Editing a nanobody against a PilZ domain-containing protein

The target was a PilZ domain-containing protein from unclassified Candidatus Omnitrophota, and the sequence used may be a single domain of it. The site was a patch of strands and adjoining loops.

Target sequence: MSEKRKFMRFDVAVEVEYMVPGNSAPIEGISVTRNLSREGMQITVNSKLVPGTELEIKLRIPEDVAPVYAKGDLVWVEKSEVKTESASGIKFTQMSPFDRNRILDHVYKEWVEQQIGQNTNAPRNK

Starting nanobody (VHH): QVQLQESGGGLVQAGGSLRLSCAASERTFSIGAMGWFRQGPGKEREFAAAINWRSGSTYYADSVKGRFTISRDNDKNTVYLQMNSLKPDDTAVYYCAASDSFLWRRFVNPEGIDYWGQGTQVTVSS

Backbone model:
């Protein structure tokens, strides 16, 4: 059970900028995570992107002054011919152990806060 | 607060070269992109070149592509603009610019810039 904490993935909203590097006109966008873990995230991306694409990533953890910068691989993209952006899964491929722990800490704090929020109507006899 | 200090402007003959420098003073960990805008006589301030602060990917306005080269030295928090094959139309005040976003679509608009330098005059004579 305690080993699962390092693989935690929760529905946590974190602002993300992503970019596919290029010589002239990179594919880029702004998204918000649908879920997040120390190993990866689900975000929407430009529908033209395909699995195997490498991304530059900037995550803005709200309680932290410094953002997390990473590289990641686009693992899957939901197919759509009508949307300009599609749901996608991204695996982080270049991220320091320190930054991976920053993500894990944020995910855990959000999970704990959700548990506390569900108890806001609980009796206040402590 | 990021402060930007330009240097390297001056008078040069057409066909000549200049190298501009811009040093950032502090707290560059939030900066996603740096680069240069220019404002010619009687014209609006326009994008010239940008570099992604982390990856080093570069982007250029069509009017300078192939003649200007942007580069960085992250240890000195400095970005450079090597301007070759200068033309009288390149005469402008050149402004160093930085954005917390690393998205070049935001960087190409003055409204997407978070920090401006004071500007340095470049004059190209025939």

Numbering is sequential along each chain and follows no antibody scheme. The target's strands presented acidic residues (E15, E17, E28, E56), basic ones (K58, R60) and hydrophobic or aromatic ones (Y18, M19, I30, I57, Y69). Its loops added P21, G22, P26, A66 and P67. Every structure and binding outcome described here was predicted by computation, and none was measured. Each variant was compared with the parent sequence, meaning the best design at that point.

1. L103->T, in the binder's CDR3, scored far below the parent sequence. The leucine had rested against target E17, E28 and I30, whereas the threonine variant could not be placed reliably on the target. Threonine is shorter and more polar, and probably could not cover the nonpolar surface formed by I30 and the stems of the glutamates.

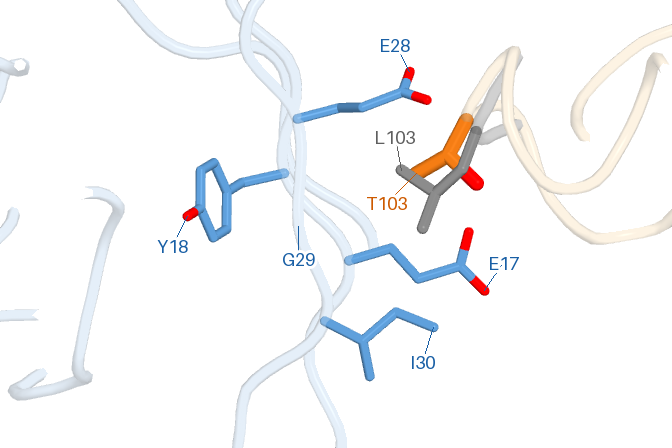
L103->T near target E17, E28 and I30, with the old side chain in gray, the new one in orange and target residues in blue. Only one of the repeated predictions is pictured each time, with dashes for its possible hydrogen bonds; the text follows the consensus of the predictions, so the two can differ.

2. With F102->Q in CDR3, computed binding went down sharply. The phenylalanine had sat in the middle of the site, against target E17, Y18, M19, E56, I57, K58 and Y69, while its backbone hydrogen-bonded to E17. No trustworthy complex emerged with glutamine, whose polar amide was presumably a poor substitute for a hydrophobic ring.

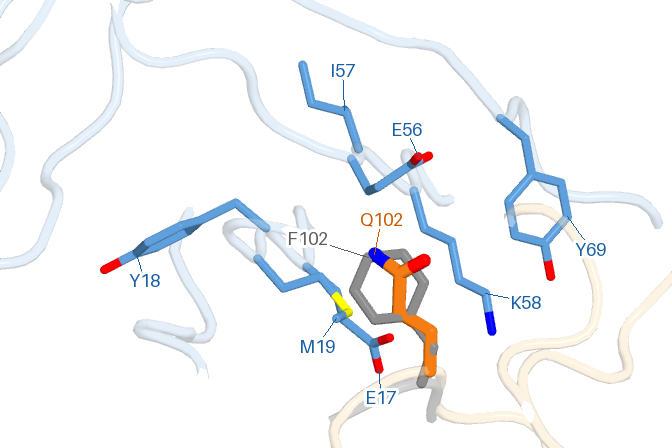
F102->Q among target E17, Y18, M19, K58 and Y69.

3. S55->L in CDR2, with F102->Y and W104->T in CDR3, was predicted to bind far worse. Binder S55 had only grazed target M19 and E56. Binder F102 had filled the central position, and W104 had lain on target P26 with a backbone hydrogen bond to target E28. The variant had no dependable pose, and the loss could not be divided among its edits.

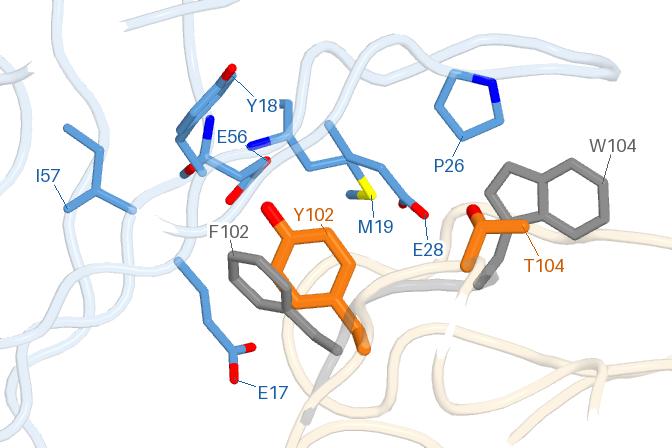
F102->Y and W104->T laid onto the parent's pose, near target E17, M19, P26 and E28.

4. S101->R in CDR3 was predicted to destabilize the complex. The serine had hydrogen-bonded to target E17. Arginine formed salt bridges with target E15 and E17 but also came close to target R60. Elsewhere, binder N52 and S57 gained hydrogen bonds to target E56, and the backbone of binder I31 gained one to target Y69. Repulsion from R60 may have outweighed these additions.

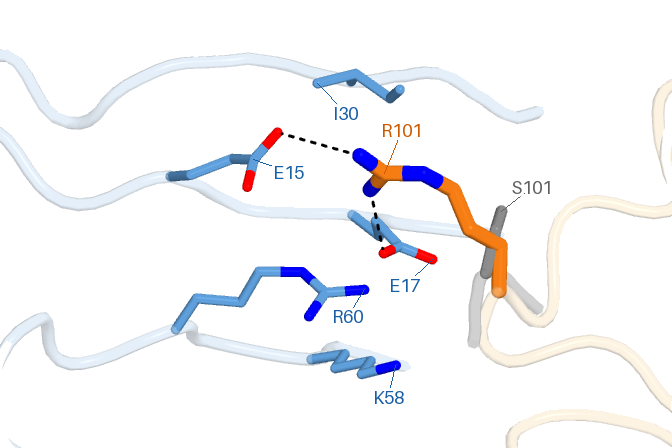
S101->R beside target E15, E17 and R60.

5. The combination of F29->S in CDR1 with N52->D and S57->R in CDR2 scored far below the parent sequence. Binder F29 had leaned on target V65 and A66, N52 had touched target M19, and S57 had just reached target P21. The variant's placement was too uncertain to read. Lost aromatic packing and the new charges were both possible causes.

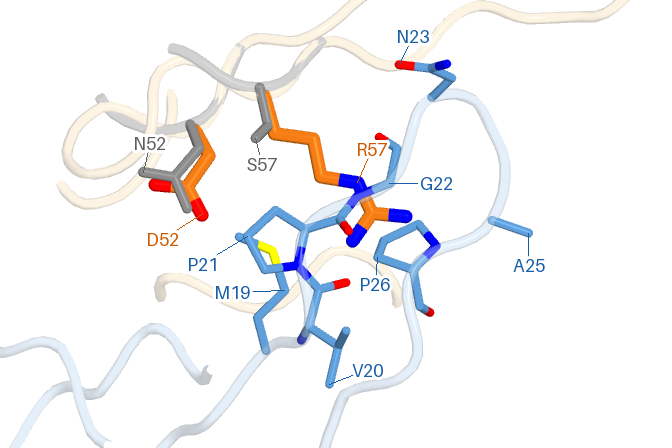
S57->R and N52->D laid onto the parent's pose, near target M19, P21 and G22.

6. F102->Y alone was predicted to be very harmful. The parent's close packing between target M19, K58 and their neighbours gave way to an unresolved binding mode. Tyrosine adds only a hydroxyl, which suggested that the site lacked either room or a partner for a polar group at the ring's tip. This edit could by itself have accounted for the result of variant 3.

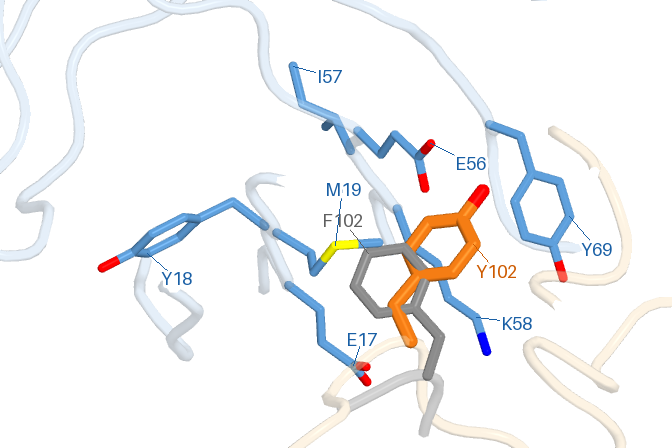
F102->Y with target M19, E56, I57 and K58.

7. Computed binding fell steeply with L103->Q. Leucine's fit against target E17, E28 and I30 was replaced by no credible arrangement. Glutamine has the reach that threonine lacks, so the two results together pointed to a need for hydrophobic character as well as length.

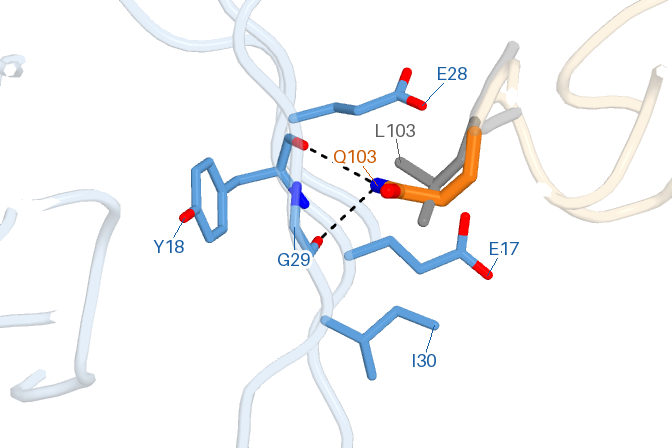
L103->Q next to target E17, E28 and I30.

8. The F102->R variant was predicted to bind much worse, and it could not be positioned with confidence. Although the phenylalanine had touched acidic target E17 and E56, it had also touched target M19, I57 and basic K58. Enclosing a positive charge among those neighbours was probably costly.

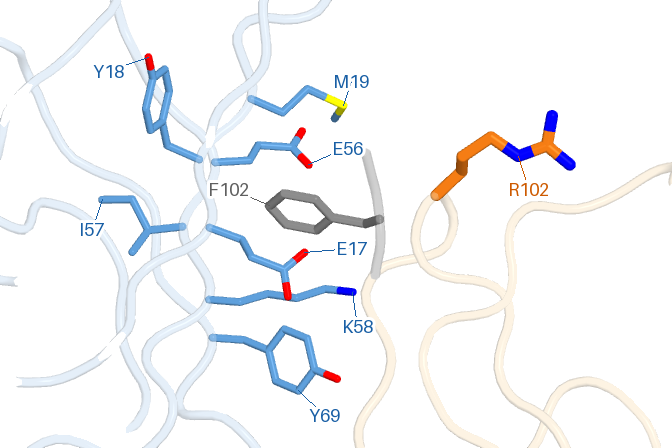
F102->R amid target E17, M19, E56 and K58.

9. W104->F in CDR3 scored above the parent sequence. Phenylalanine kept the packing against target P26 and the backbone hydrogen bond to target E28, and it added contact with target M19. The smaller ring apparently settled more easily between the proline and the methionine. This edit was carried forward.

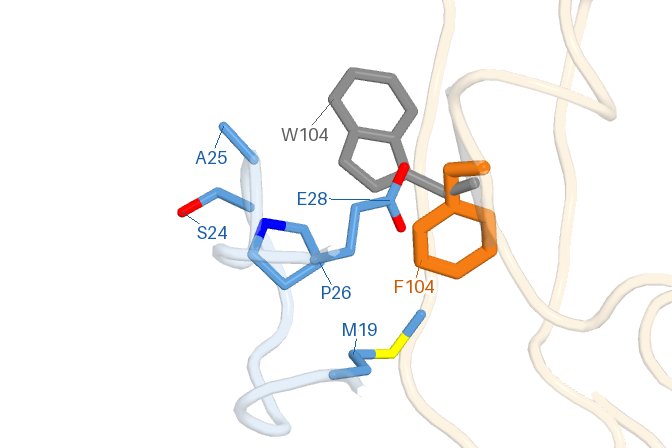
W104->F beside target M19, P26 and E28.

10. S30->Y in CDR1 left computed binding about the same and was not kept. In the new parent, the serine had only brushed target K58, P67 and Y69. Tyrosine lay against target V65, a contact probably too peripheral to matter.

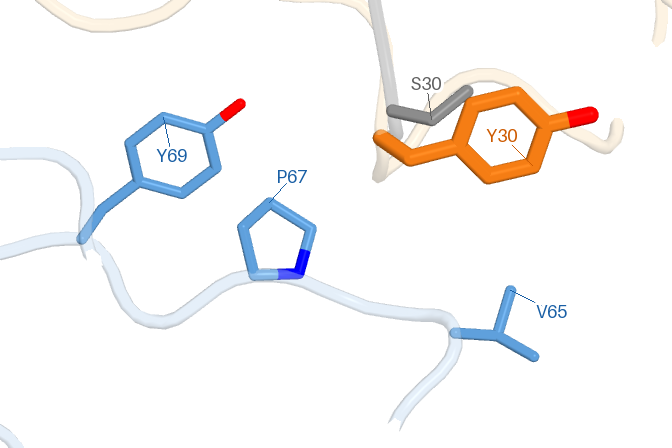
S30->Y near target V65, P67 and Y69.

11. S30->L and G32->H in CDR1, with R54->N in CDR2, were predicted to destabilize the complex greatly. Leucine made no lasting contact, where the serine had made faint ones. The glycine had scarcely met target Y69, while histidine hydrogen-bonded to it and pressed against target K58, P67 and Y69. Asparagine kept the arginine's packing on Y69 and added a hydrogen bond. Binder S55 gained a hydrogen bond to target E56, and binder S57 lost one to the backbone of target G22. These contacts did not explain so large a drop.

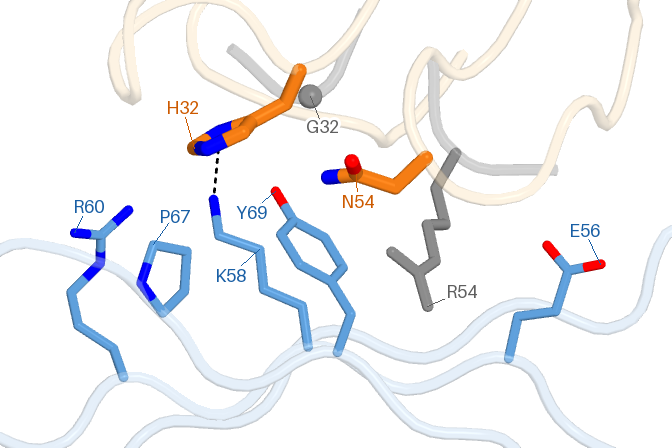
G32->H and R54->N around target K58, P67 and Y69.

12. F102->A scored far below the parent sequence and yielded no reliable pose. Alanine is nonpolar, but its methyl group presumably could not fill the space the ring had occupied between target E17, M19, E56 and K58. Size seemed to matter here along with hydrophobicity.

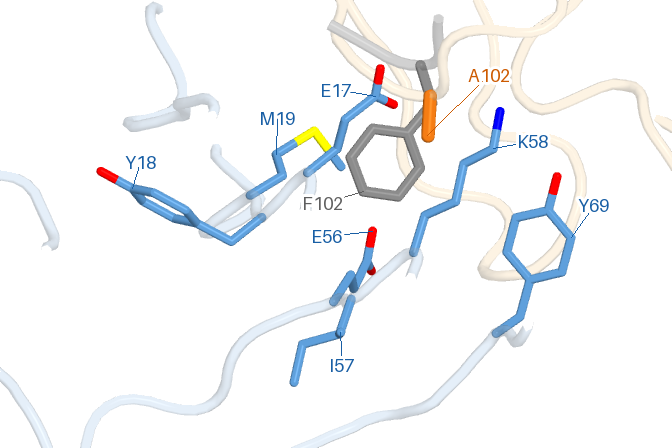
F102->A among target E17, M19, E56 and K58.

13. With G32->F, R54->N and F102->I together, computed binding went up. Binder F32 covered target K58, P67 and Y69, where glycine had offered almost nothing, and N54 stayed against target Y69 as the arginine had. Binder I102 kept the backbone hydrogen bond to target E17 and the packing on target E17, Y18, E56, I57 and K58, though not on M19 or Y69. Binder D100 gained a salt bridge with target R60, and binder R105 a hydrogen bond to the backbone of target E28. Unlike the earlier replacements at 102, isoleucine is both bulky and wholly nonpolar, which may be why it was accommodated. No single edit could be credited, and all three entered the parent sequence.

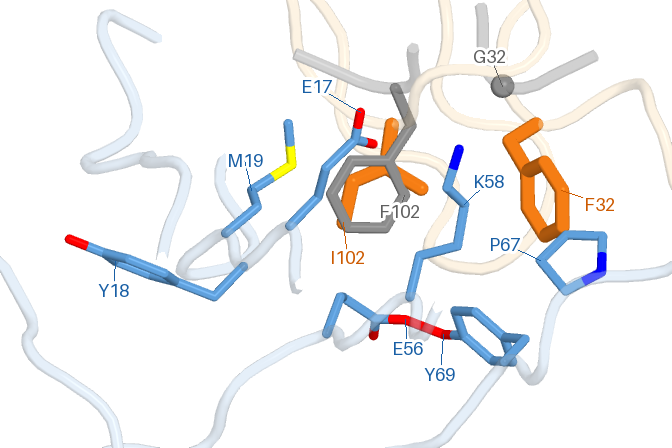
F102->I and G32->F with target E17, E56, K58, P67 and Y69.

14. F32->G, which restored the starting residue, was predicted to stabilize the complex. The ring's packing on target K58, P67 and Y69 gave way to a backbone hydrogen bond to Y69. Binder D100 gained a salt bridge with target K58 and a backbone hydrogen bond to Y69, which binder I102 now also touched. Meanwhile binder F29 left target V65 and A66, and binder N54 left Y69. Removing the ring may have let CDR3 sit closer to the strands. This variant became the parent sequence, and it showed that the gain in variant 13 had needed only R54->N and F102->I, whose separate effects remained unknown.

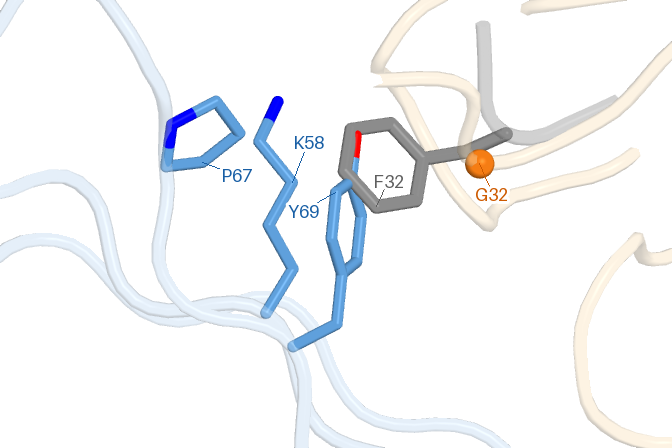
F32->G beside target K58, P67 and Y69.

15. S30->N scored level with the parent sequence and was not carried forward. Contact moved from target P67 to the neighbouring A66. As with tyrosine, the position seemed able to change partners along this loop at little cost or benefit.

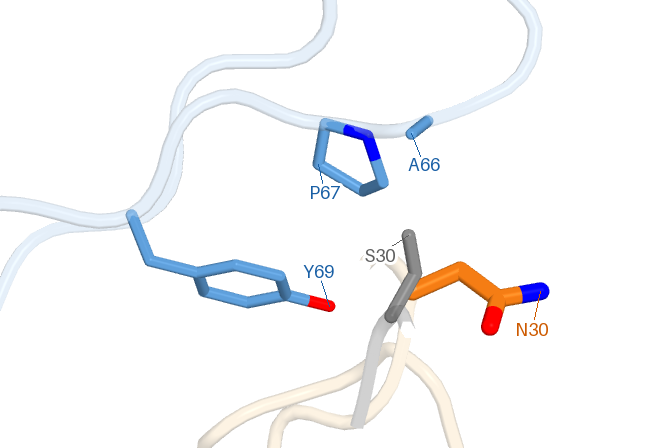
S30->N near target A66, P67 and Y69.

16. D100->R in CDR3 was predicted to be harmful. The aspartate had formed salt bridges with target K58 and R60 and rested on target P67. Arginine made only backbone hydrogen bonds, to target K58 and Y69, and binder S30 gained one to Y69. The charge reversal probably cost more than these bonds returned.

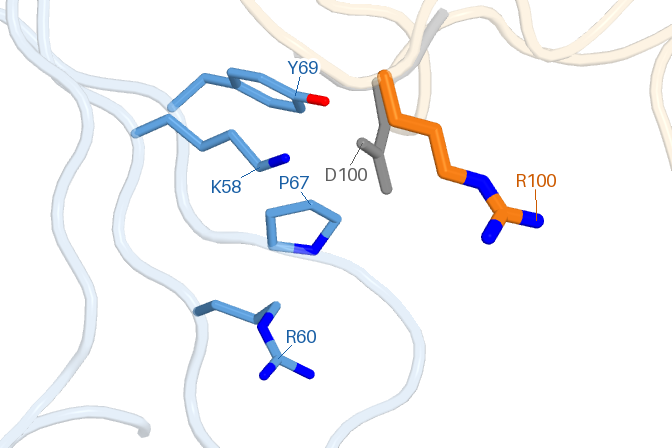
D100->R with target K58, R60, P67 and Y69.

17. F104->L was predicted to be harmless but no improvement, so the parent sequence kept phenylalanine. Leucine retained the contact with target P26 and the backbone hydrogen bond to target E28. It gave up target M19, which binder I102 picked up, and binder Y59 came onto P26. Binder S55, S57 and R105 lost contacts with target P21, G22 and E28, respectively. The gains and losses appeared to cancel.

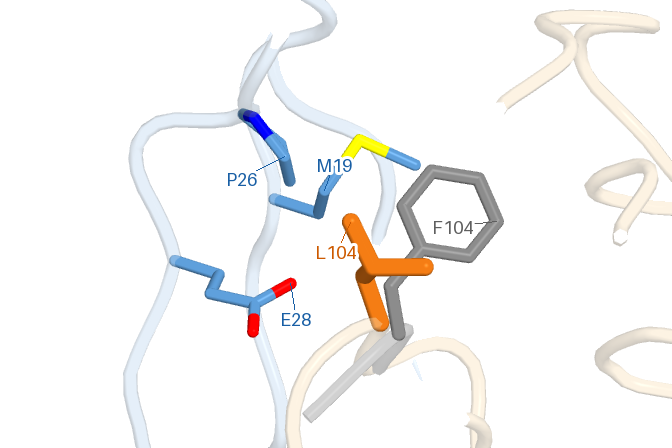
F104->L next to target M19, P26 and E28.

18. N52->L in CDR2, with R105->Y and R106->P in CDR3, was predicted to bind far worse. Position 52 still touched target M19. Position 105 kept its backbone hydrogen bond to target E28 but stopped packing against it. Proline made no stable contact, where binder R106 had formed salt bridges with target E15 and E17. Binder D100 also lost its bridge to target K58, and binder S55 and S57 left target P21 and G22. New contacts from binder S30 to target Y69 and binder Y59 to target P26 did not compensate. The lost charge pairs and proline's constraint on the loop were plausible causes, though no edit was isolated.

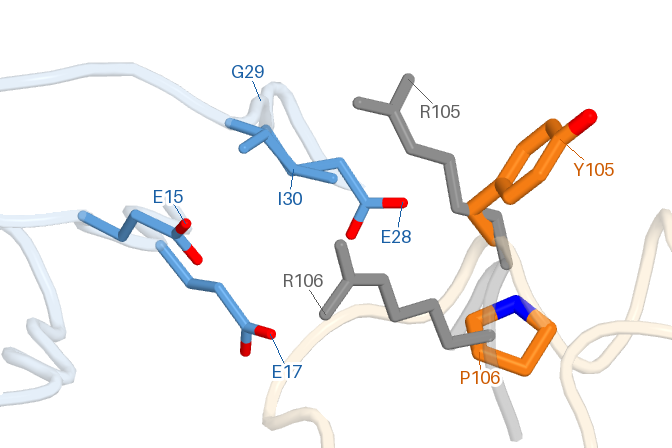
R105->Y and R106->P near target E15, E17 and E28.

The best design was variant 14, which differed from the start by R54->N, F102->I and W104->F. It scored far above the starting nanobody, and its interface was predicted with confidence.

Final sequence: QVQLQESGGGLVQAGGSLRLSCAASERTFSIGAMGWFRQGPGKEREFAAAINWNSGSTYYADSVKGRFTISRDNDKNTVYLQMNSLKPDDTAVYYCAASDSILFRRFVNPEGIDYWGQGTQVTVSS

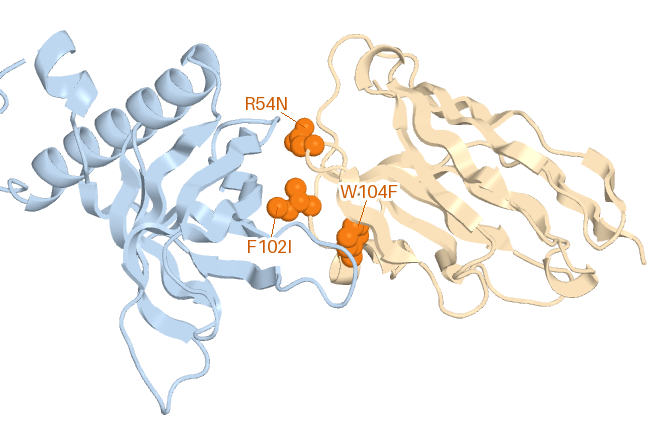
The final complex, with the target in pale blue, the binder in pale orange and the side chains that differ from the start as orange spheres.

The predictions favored a binder whose CDR3, from 100 to 106, carried the interface and made backbone hydrogen bonds to target E17, E28 and Y69. At binder position 102 they favored a bulky, fully nonpolar side chain: phenylalanine or, in the best design, isoleucine accompanied by N54. They preferred leucine at 103, over target I30. At 104, over target P26, phenylalanine scored above tryptophan, and leucine did about as well as phenylalanine.

Around this hydrophobic centre, the favored charges complemented the target's: binder D100 faced target K58 and R60, and binder R106 faced target E15 and E17. Small, neutral serine was preferred to arginine at binder position 101, and glycine to phenylalanine at 32, while position 30 tolerated both single edits. The predictions argued against polar, charged or very small side chains at 102, polar ones at 103, and positive charge near target K58 and R60. Added contacts alone were no assurance of better computed binding.